# Side-chain replacements in an antibody Fv modelled against a DNA-binding protein

A lysine, flanked by an isoleucine and a proline, stood in the middle of the site that an antibody Fv was designed to cover on a DNA-binding protein. All structures were computed, and calculation rather than measurement decided whether a replacement strengthened, weakened or maintained binding.

Target sequence: MSGNVWMFSDEIDDEDLEFMSHDYVTYNMACEYYRLGIKPVVCMAHEAGAVYKIRKKVLIRRSIFEAYLREQRKI

Starting Fv: VH: QVQLQQSGPEDVKPGASVKISCKASGYSITSSRYSWNWVKQSPGKGLEWLAHIIYGDPPSYNPSLKSRATLTVDKSSSTVYLELRSLTSEDSSVYYCARAGLFPSARDDVYWGQGTTVTVSS VL: DIVMTQTPSSLPVSLGDQASISCRSSQSLDYDDFGSYVEWYLQKPGQSPKLLIYKVSNRASGVPDRFSGSGSGTDFTLKISRVEAEDLGIYYCFQDSHKPSTFGAGTKLELK

This is the structural model for those sequences.
């Protein structure tokens, strides 16, 4: 089941909880969960200051990115 | 200057696998600012995005591939590979690799290989 | 998946004509502060595709200013103000606002 970033708390399912359990997510995880294209994810994550490079991995700090998405979308 | 050189044409039987390559020269494939893409072009069906990889991230696939594809990278040779398994005649197409910039810019940052023709015939 | 409906499928022109190609998406492609991630490609016979326009309206490097893109929401347009011989080929719109990224079916720009 795909998650929905815009759901109220009483509509959160197990897939939402699994995604929310990660402090950091990959670009692809963000694309899959938020149903966004790779270019907007990369652009927004970088503008939000949510991107971290750890060794050979590029990761998004989920909480920072979600806060940016809410501000961008006015939810 | 970036150049993408793809492997030569493939004639294969149904049910077989093929592994096509895309060698990048003039740029390192270890930059997280670019995606390395595979795009299929069938006669009369236009273009379909198949898969990409960004260095530091696992590959991502179009669900249309039904888990029949594997995208890999050989860092030492700057080569991206696409393996397609369980081939049918519907897989007969031209396959392009493309390097795309992840940030829009005024400069042309999408480079394409010359294409690899795969023909699946009995 | 987002369907990109491209019209017309074939566009016969004379050199010097204006040309207009439409692409309509099955859902809005807009992000409030970011706009839309729509690109236009030209594929000439026997060649790989080439990027013309990114982010709806920005010309890629080396693309002549007779090419212009516009649109928002679900409706996007590529215009060529004066068609030249090197402009002939198949034009594709492409969206990367939603996953998976998808192409339109193409518009063949050809001589009458």
């Amino acid at each position: 089941m795909s998650g929905n970033v815009w759901m109220f708390s009483d509509e959160i399912d197990d897939e939402d909880l699994e995604f929310m359990s990660h402090d950091y997510v990959t670009y692809n995880m963000a694309c899959e969960y938020y149903r966004l294209g790779i270019k907007p994810v990369v652009c927004m994550a970088h503008e939000a200051g949510a991107v971290y490079k750890i060794r050979k991995k590029v990761l998004i700090r989920r909480s920072i990115f979600e806060a940016y998405l809410r501000e961008q979308r006015k939810i | 200057q970036v150049q993408l050189q793809q492997s030569g044409p493939e004639d294969v039987k149904p049910g077989a696998s093929v592994k096509i390559s895309c060698k990048a020269s003039g740029y390192s494939i270890t930059s997280s600012r670019y995606s390395w893409n595979w795009v299929k072009q069938s006669p009369g069906k236009g273009l379909e995005w198949l898969a990409h990889i960004i260095y530091g991230d696992p590959p991502s696939y179009n669900p249309s591939l039904k888990s029949r594809a594997t995208l890999t990278v050989d860092k030492s040779s700057s080569t991206v590979y696409l393996e397609l398994r369980s081939l049918t005649s519907e897989d007969s197409s031209v396959y392009y690799c493309a390097r795309a910039g992840l940030f829009p810019s005024a400069r042309d940052d999408v480079y394409w290989g010359q294409g690899t023709t795969v023909t699946v015939s009995s | 998946d987002i369907v990109m409906t491209q019209t017309p499928s074939s566009l016969p022109v004379s050199l010097g004509d204006q040309a207009s190609i439409s692409c309509r998406s099955s859902q809005s492609l807009d992000y409030d502060d970011f706009g839309s991630y729509v690109e236009w490609y030209l594929q000439k016979p026997g060649q790989s595709p080439k990027l013309l326009i990114y982010k709806v309206s920005n010309r890629a490097s080396g693309v002549p200013d007779r090419f212009s893109g516009s649109g928002s929401g679900t409706d996007f347009t590529l215009k060529i103000s004066r068609v030249e011989a090197e402009d002939l080929g198949i034009y594709y719109c492409f969206q990367d606002s939603h996953k998976p990224s998808t192409f339109g079916a193409g518009t063949k720009l050809e001589l009458k």

Residues were numbered sequentially along each chain, not by an antibody scheme. The central lysine, target Lys39, formed a salt bridge with light Glu39. The light chain also covered target Leu36, Gly37 and Pro40, while the heavy chain lay against target Thr26 to Asn28, Ile38 and Val42. Each mutant was made from, and compared with, the best design at that point, called the template.

## The light chain around target Lys39 and Pro40

Light Y37N was predicted to bind more weakly than the starting template. Tyr37, in CDR-L1, had rested against target Lys39 and Pro40, and with asparagine the complex could not be modelled with confidence. A short amide probably made a poor cover for the proline ring and the hydrocarbon stem of the lysine.

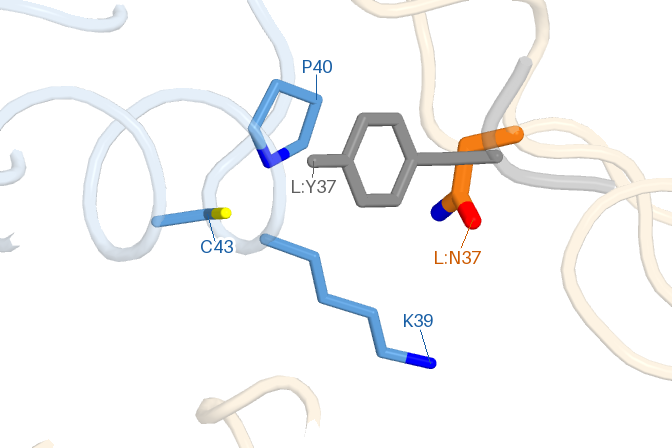
Light Y37N beside target Lys39, Pro40 and Cys43, with the old side chain in gray, the new one in orange and target residues in blue. Dashes in these pictures mark polar contacts in a single prediction; the description keeps to bonds found in a majority of the models.

Light Y31S left the score essentially unchanged, and the template was kept. Tyr31, also in CDR-L1, had lain over target Leu36 and Pro40, whereas serine made no lasting contact. The tyrosine apparently contributed little on balance, despite touching two nonpolar residues.

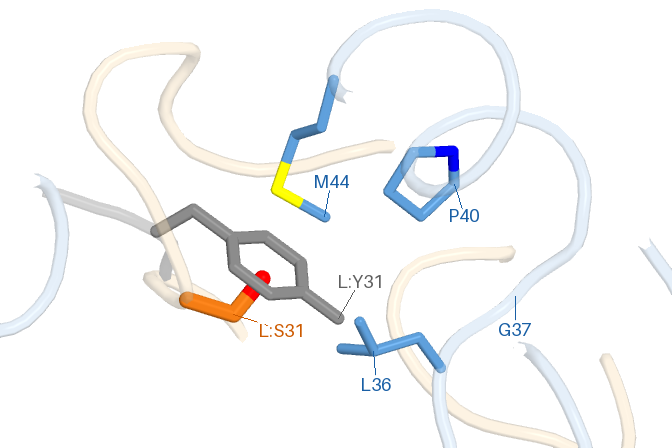
Light Y31S with target Leu36, Gly37, Pro40 and Met44.

With light D96G, the modelled interface deteriorated. In CDR-L3, Asp96 had fitted against target Gly37 and Lys39 and hydrogen-bonded to the Lys39 backbone. The mutant had no reliable pose, plausibly because glycine removed a carboxylate well suited to accepting a bond from a backbone NH.

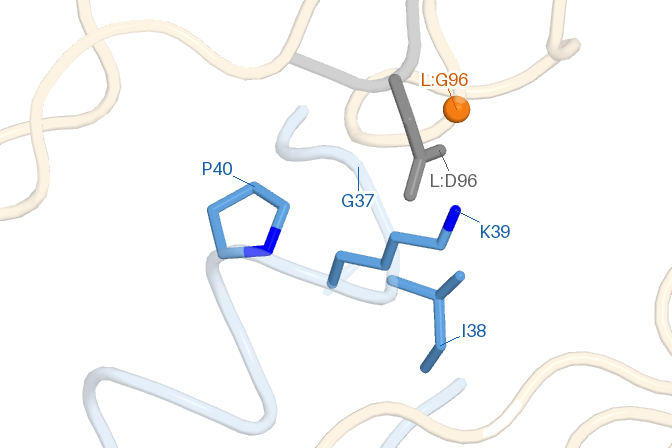
Light D96G laid onto the template's pose, with target Gly37, Ile38, Lys39 and Pro40.

## The heavy-chain loops and light position 37

Heavy D57G was inferior by the score. This CDR-H2 aspartate had touched target Thr26 and hydrogen-bonded to the backbone of target Asn28. Without it the placement of the Fv became uncertain, which could reflect the missing bond, a more flexible loop, or both.

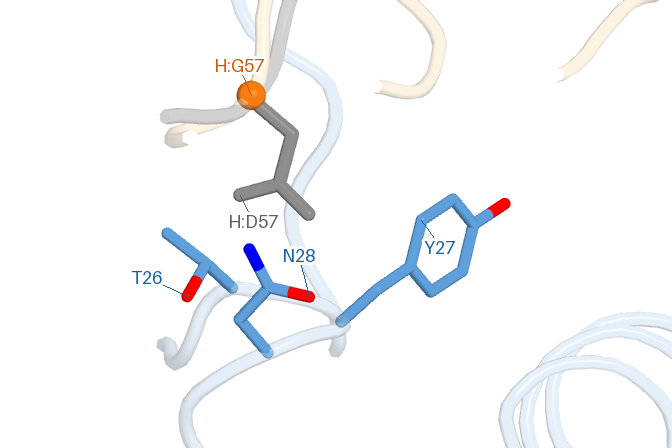
Heavy D57G laid onto the template's pose, with target Thr26, Tyr27 and Asn28.

Light Y37L was predicted to bind worse. Leucine could in principle have offered target Lys39 and Pro40 a nonpolar surface in place of the tyrosine ring, yet no dependable complex emerged. Taken with the asparagine mutant, this suggested that the position needed the flat shape or reach of an aromatic ring.

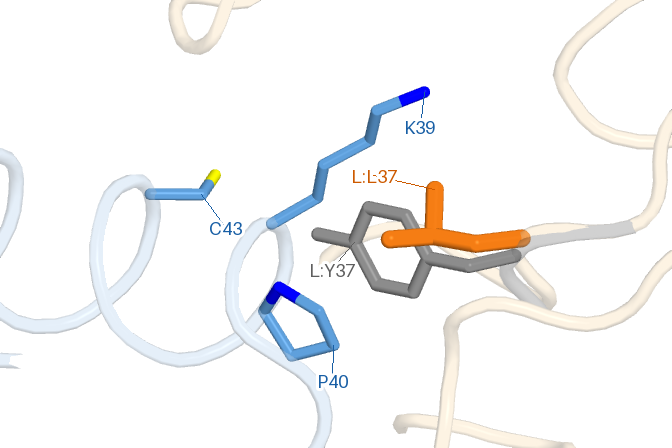
Light Y37L with target Lys39, Pro40 and Cys43.

The modelled interface also deteriorated with heavy L102R. Leu102, in CDR-H3, had nestled against target Ile38 and Val42, and the arginine mutant could not be positioned reliably. A charged group was presumably ill suited to these two branched hydrocarbon side chains, particularly with the positive target Lys39 nearby.

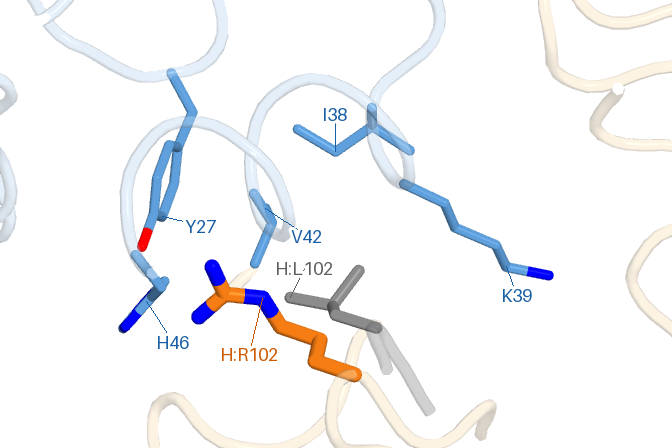
Heavy L102R laid onto the template's pose, with target Tyr27, Ile38, Lys39, Val42 and His46.

## The light-chain loops over target Leu36 to Pro40

Light Y31F was predicted to bind more tightly and became the template. Phenylalanine kept the tyrosine's contacts with target Leu36 and Pro40 and added target Met44 and Lys74. The hydroxyl may have offset the benefit of the ring on this largely nonpolar patch, which would also explain why serine had cost nothing appreciable.

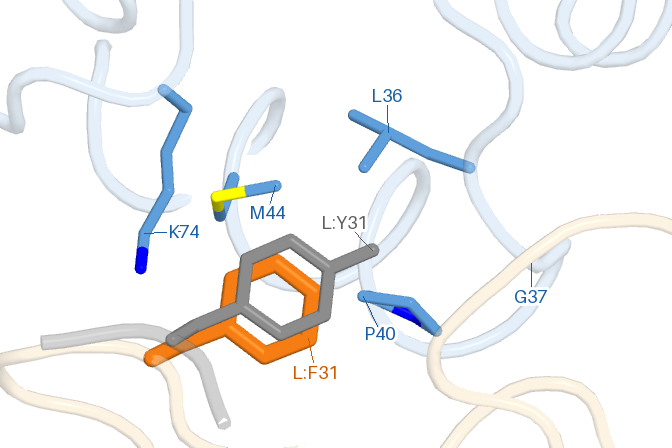
Light Y31F with target Leu36, Gly37, Pro40, Met44 and Lys74.

Light S97P was far inferior to the new template by the score. The backbone of Ser97, in CDR-L3, had been hydrogen-bonded to that of target Gly37, and the proline mutant yielded no trustworthy pose. Proline restricts the main chain and lacks an amide hydrogen, so it may have disturbed this close approach.

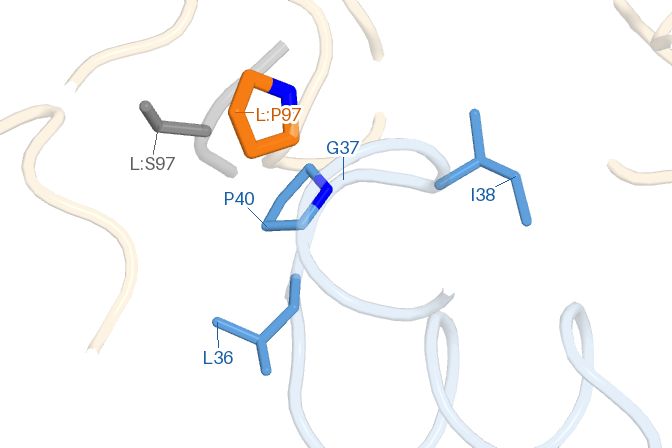
Light S97P laid onto the template's pose, with target Leu36, Gly37, Ile38 and Pro40.

Light S97F was likewise predicted to bind much worse. Phenylalanine retained an ordinary backbone that could have paired with target Gly37, but the arrangement of the complex was again uncertain. The two mutants together implied that this position needed both an unconstrained main chain and a small side chain.

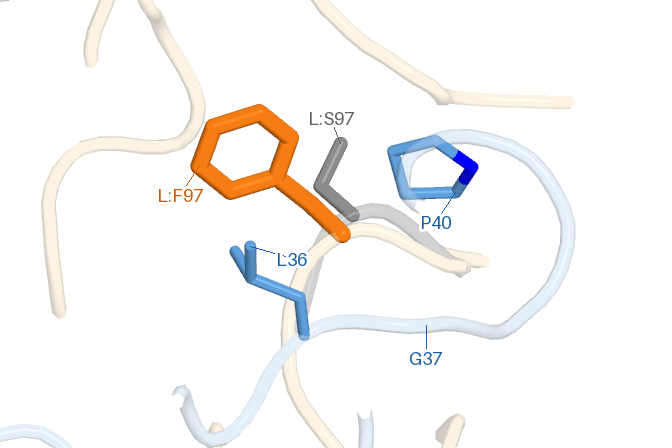
Light S97F with target Leu36, Gly37 and Pro40.

The modelled interface improved with light Y37F, which was carried forward alongside light Y31F. The ring stayed on target Lys39 and Pro40 and now also reached target Cys43. Hydrogen bonds appeared elsewhere, from heavy Ser60 to target Glu32 and from light Asp33 to target Tyr68. Considering all the residues tried here, the position seemed to favor an aromatic ring without a polar tip.

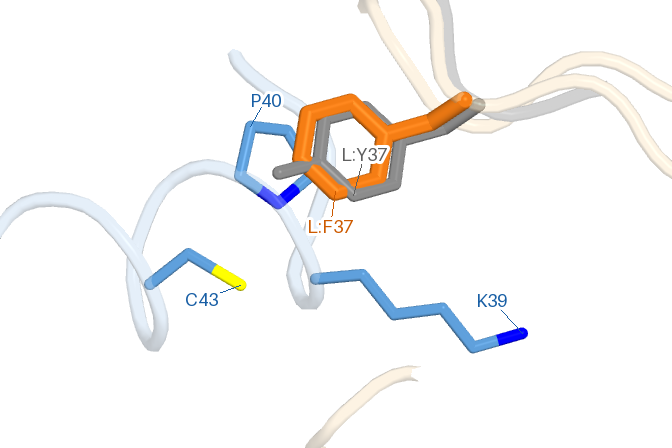
Light Y37F with target Lys39, Pro40 and Cys43.

## The target helix and the preceding loop

Heavy F103T was predicted to bind more weakly than the doubly replaced template. Phe103, in CDR-H3, had leaned on Val42 and His46, one turn apart on a target helix. Threonine maintained no contact and was probably too short to reach that surface.

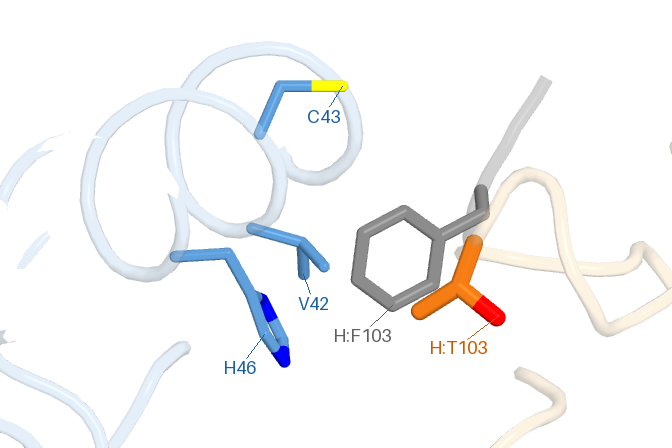
Heavy F103T with target Val42, Cys43 and His46.

Light D96R caused the modelled interface to deteriorate sharply. In this template Asp96 had contacted target Gly37 and Lys39 and hydrogen-bonded to the backbones of both Ile38 and Lys39, whereas arginine gave no credible pose. Like glycine, it lacked a side-chain acceptor for those bonds, and its bulk and positive charge beside the target lysine may have added to the penalty.

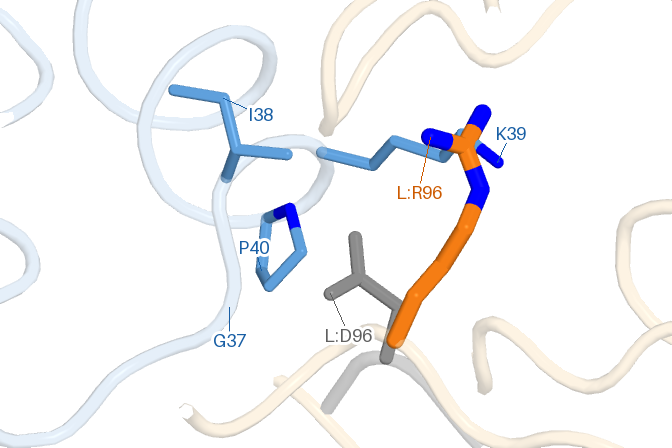
Light D96R laid onto the template's pose, with target Gly37, Ile38, Lys39 and Pro40.

Light F31Q was predicted to bind far more weakly. Glutamine still touched target Pro40 and Met44 and formed a hydrogen bond to target Arg73, but it gave up the ring's contacts with target Leu36 and Lys74. The bonds from heavy Ser60 to target Glu32 and from light Asp33 to target Tyr68 also disappeared. As with tyrosine, a polar group seemed to suit this patch less well than a plain ring, although the contacts did not fully explain the size of the loss.

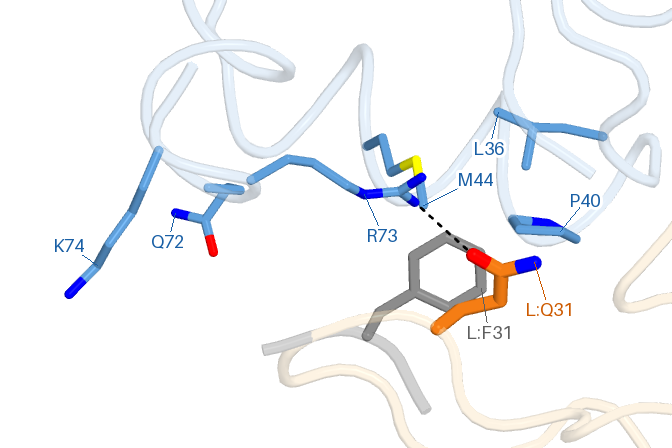
Light F31Q with target Leu36, Pro40, Met44, Gln72, Arg73 and Lys74.

By the score, light P100K was inferior to the template. Pro100, in CDR-L3, had only grazed target Arg35, and lysine found no stable partner. The losses lay in the heavy chain, where Asp57 left target Thr26 and Ser60 lost both its contact with target Asn28 and its bond to target Glu32. The proline may therefore have acted indirectly, by shaping a loop that bordered the heavy chain.

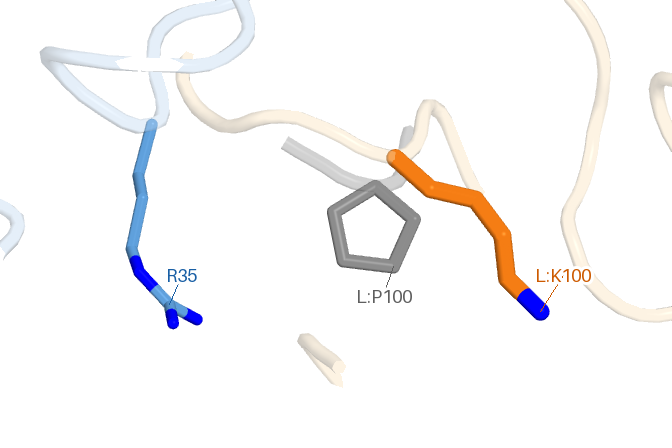
Light P100K with target Arg35.

Light F34R was predicted to bind much worse. Phe34, in CDR-L1, had covered target Cys43, Met44 and Glu47. Arginine formed a salt bridge with Glu47 and hydrogen bonds to target Tyr68 and Gln72, but it left the two sulfur-containing residues, and light Asp33 lost its bond to Tyr68. The new polar interactions, which would compete with water, apparently could not make up for the nonpolar packing.

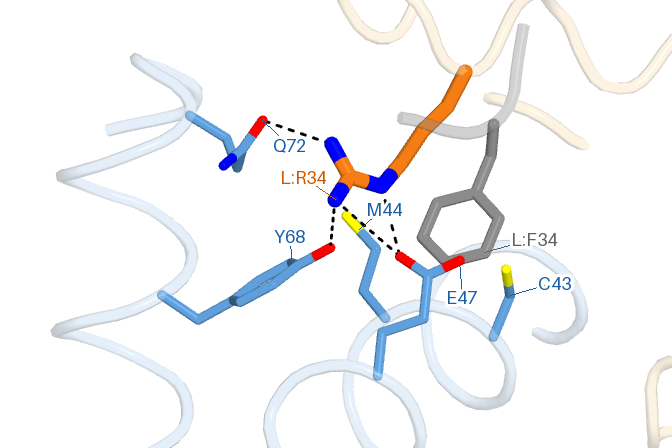
Light F34R with target Cys43, Met44, Glu47, Tyr68 and Gln72.

A large deterioration of the modelled interface followed light E39L. The CDR-L1 glutamate had formed the salt bridge with target Lys39, while leucine held no contact and the Fv shifted on the target. Light Asp96 no longer packed against target Gly37, and target Glu32 lost its packing with light Lys99 and its bond to heavy Ser60. These wider changes suggested that the charge pair had helped to fix the orientation of the whole Fv.

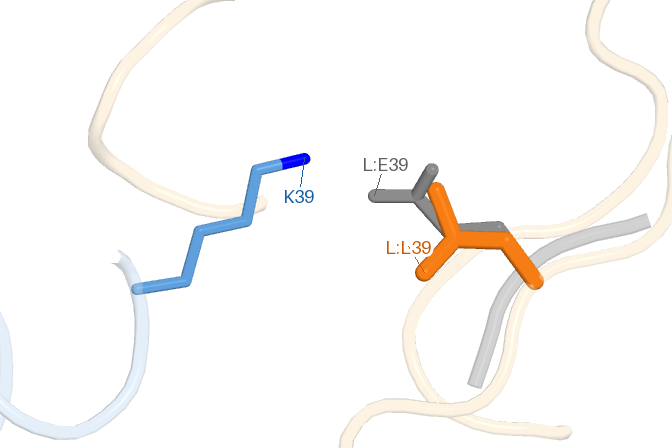
Light E39L with target Lys39.

## The borders of the site at target Tyr27 and Leu36

Heavy I54Y was predicted to bind worse than the template. Ile54, in CDR-H2, had bridged target Tyr27 and Ile38, but tyrosine touched only Tyr27. A compact, branched side chain probably fitted between the two better than a long, rigid ring.

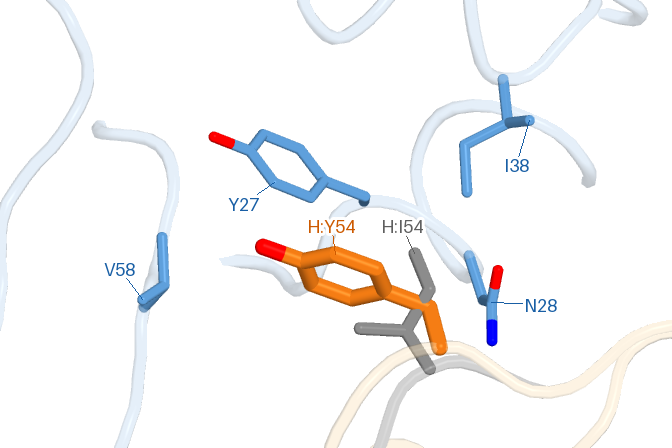
Heavy I54Y with target Tyr27, Asn28, Ile38 and Val58.

Light H98Y was superior by the score and was retained. His98, in CDR-L3, had only brushed target Arg35, Leu36, Gly37 and Lys74. Tyrosine settled against Leu36 and hydrogen-bonded to Lys74. The longer side chain seemed to succeed because it offered both a ring for the leucine and a hydroxyl within reach of a polar partner.

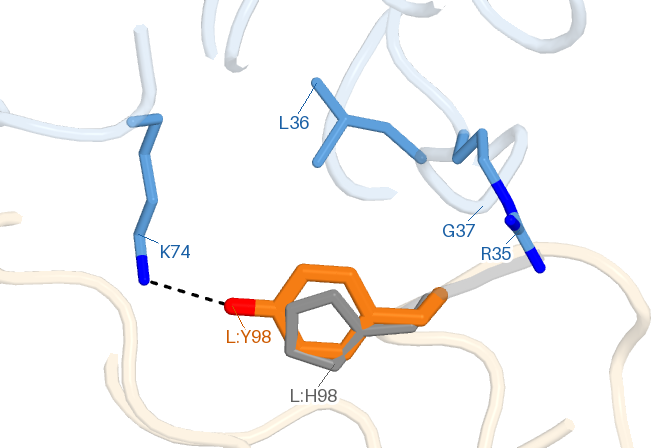
Light H98Y with target Arg35, Leu36, Gly37 and Lys74.

## The complete interface

The best design overall carried light Y31F+Y37F+H98Y with an unchanged heavy chain. It was predicted to bind far better than the starting Fv, and its interface was modelled with confidence.

Final Fv: VH: QVQLQQSGPEDVKPGASVKISCKASGYSITSSRYSWNWVKQSPGKGLEWLAHIIYGDPPSYNPSLKSRATLTVDKSSSTVYLELRSLTSEDSSVYYCARAGLFPSARDDVYWGQGTTVTVSS VL: DIVMTQTPSSLPVSLGDQASISCRSSQSLDFDDFGSFVEWYLQKPGQSPKLLIYKVSNRASGVPDRFSGSGSGTDFTLKISRVEAEDLGIYYCFQDSYKPSTFGAGTKLELK

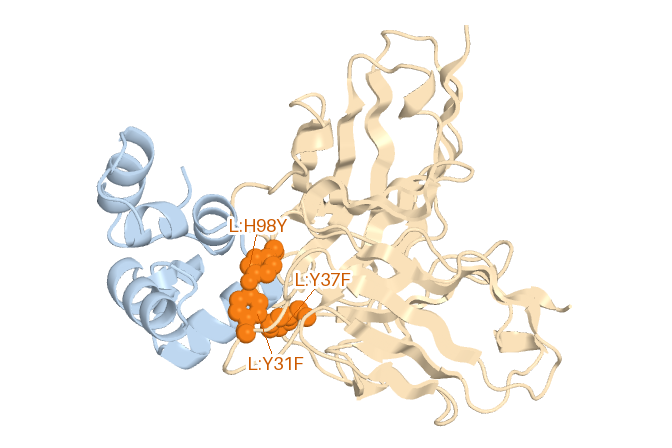
The whole final complex, with the target in pale blue, the Fv in pale orange and the side chains that differ from the start as orange spheres.

The predictions favored aromatic cover for the target's nonpolar surface. Phenylalanine was preferred at light 31, 34 and 37, over target Leu36, Pro40, Cys43 and Met44, and at heavy 103, over target Val42 and His46. Tyrosine was favored at light 98, where its hydroxyl could reach target Lys74. Near target Tyr27, Ile38 and Val42, the aliphatic heavy Ile54 and Leu102 outperformed the larger residues tried.

The favored polar anchors were light Glu39 for the charge of target Lys39, light Asp96 for the backbone of target Ile38 and Lys39, and heavy Asp57 beside target Thr26. The small light Ser97, paired with target Gly37, and light Pro100 were also best left in place. The predictions argued against removing these acidic groups, placing proline or a bulky ring at light 97, and exchanging nonpolar packing for polar or charged side chains, even when these formed new hydrogen bonds or a salt bridge.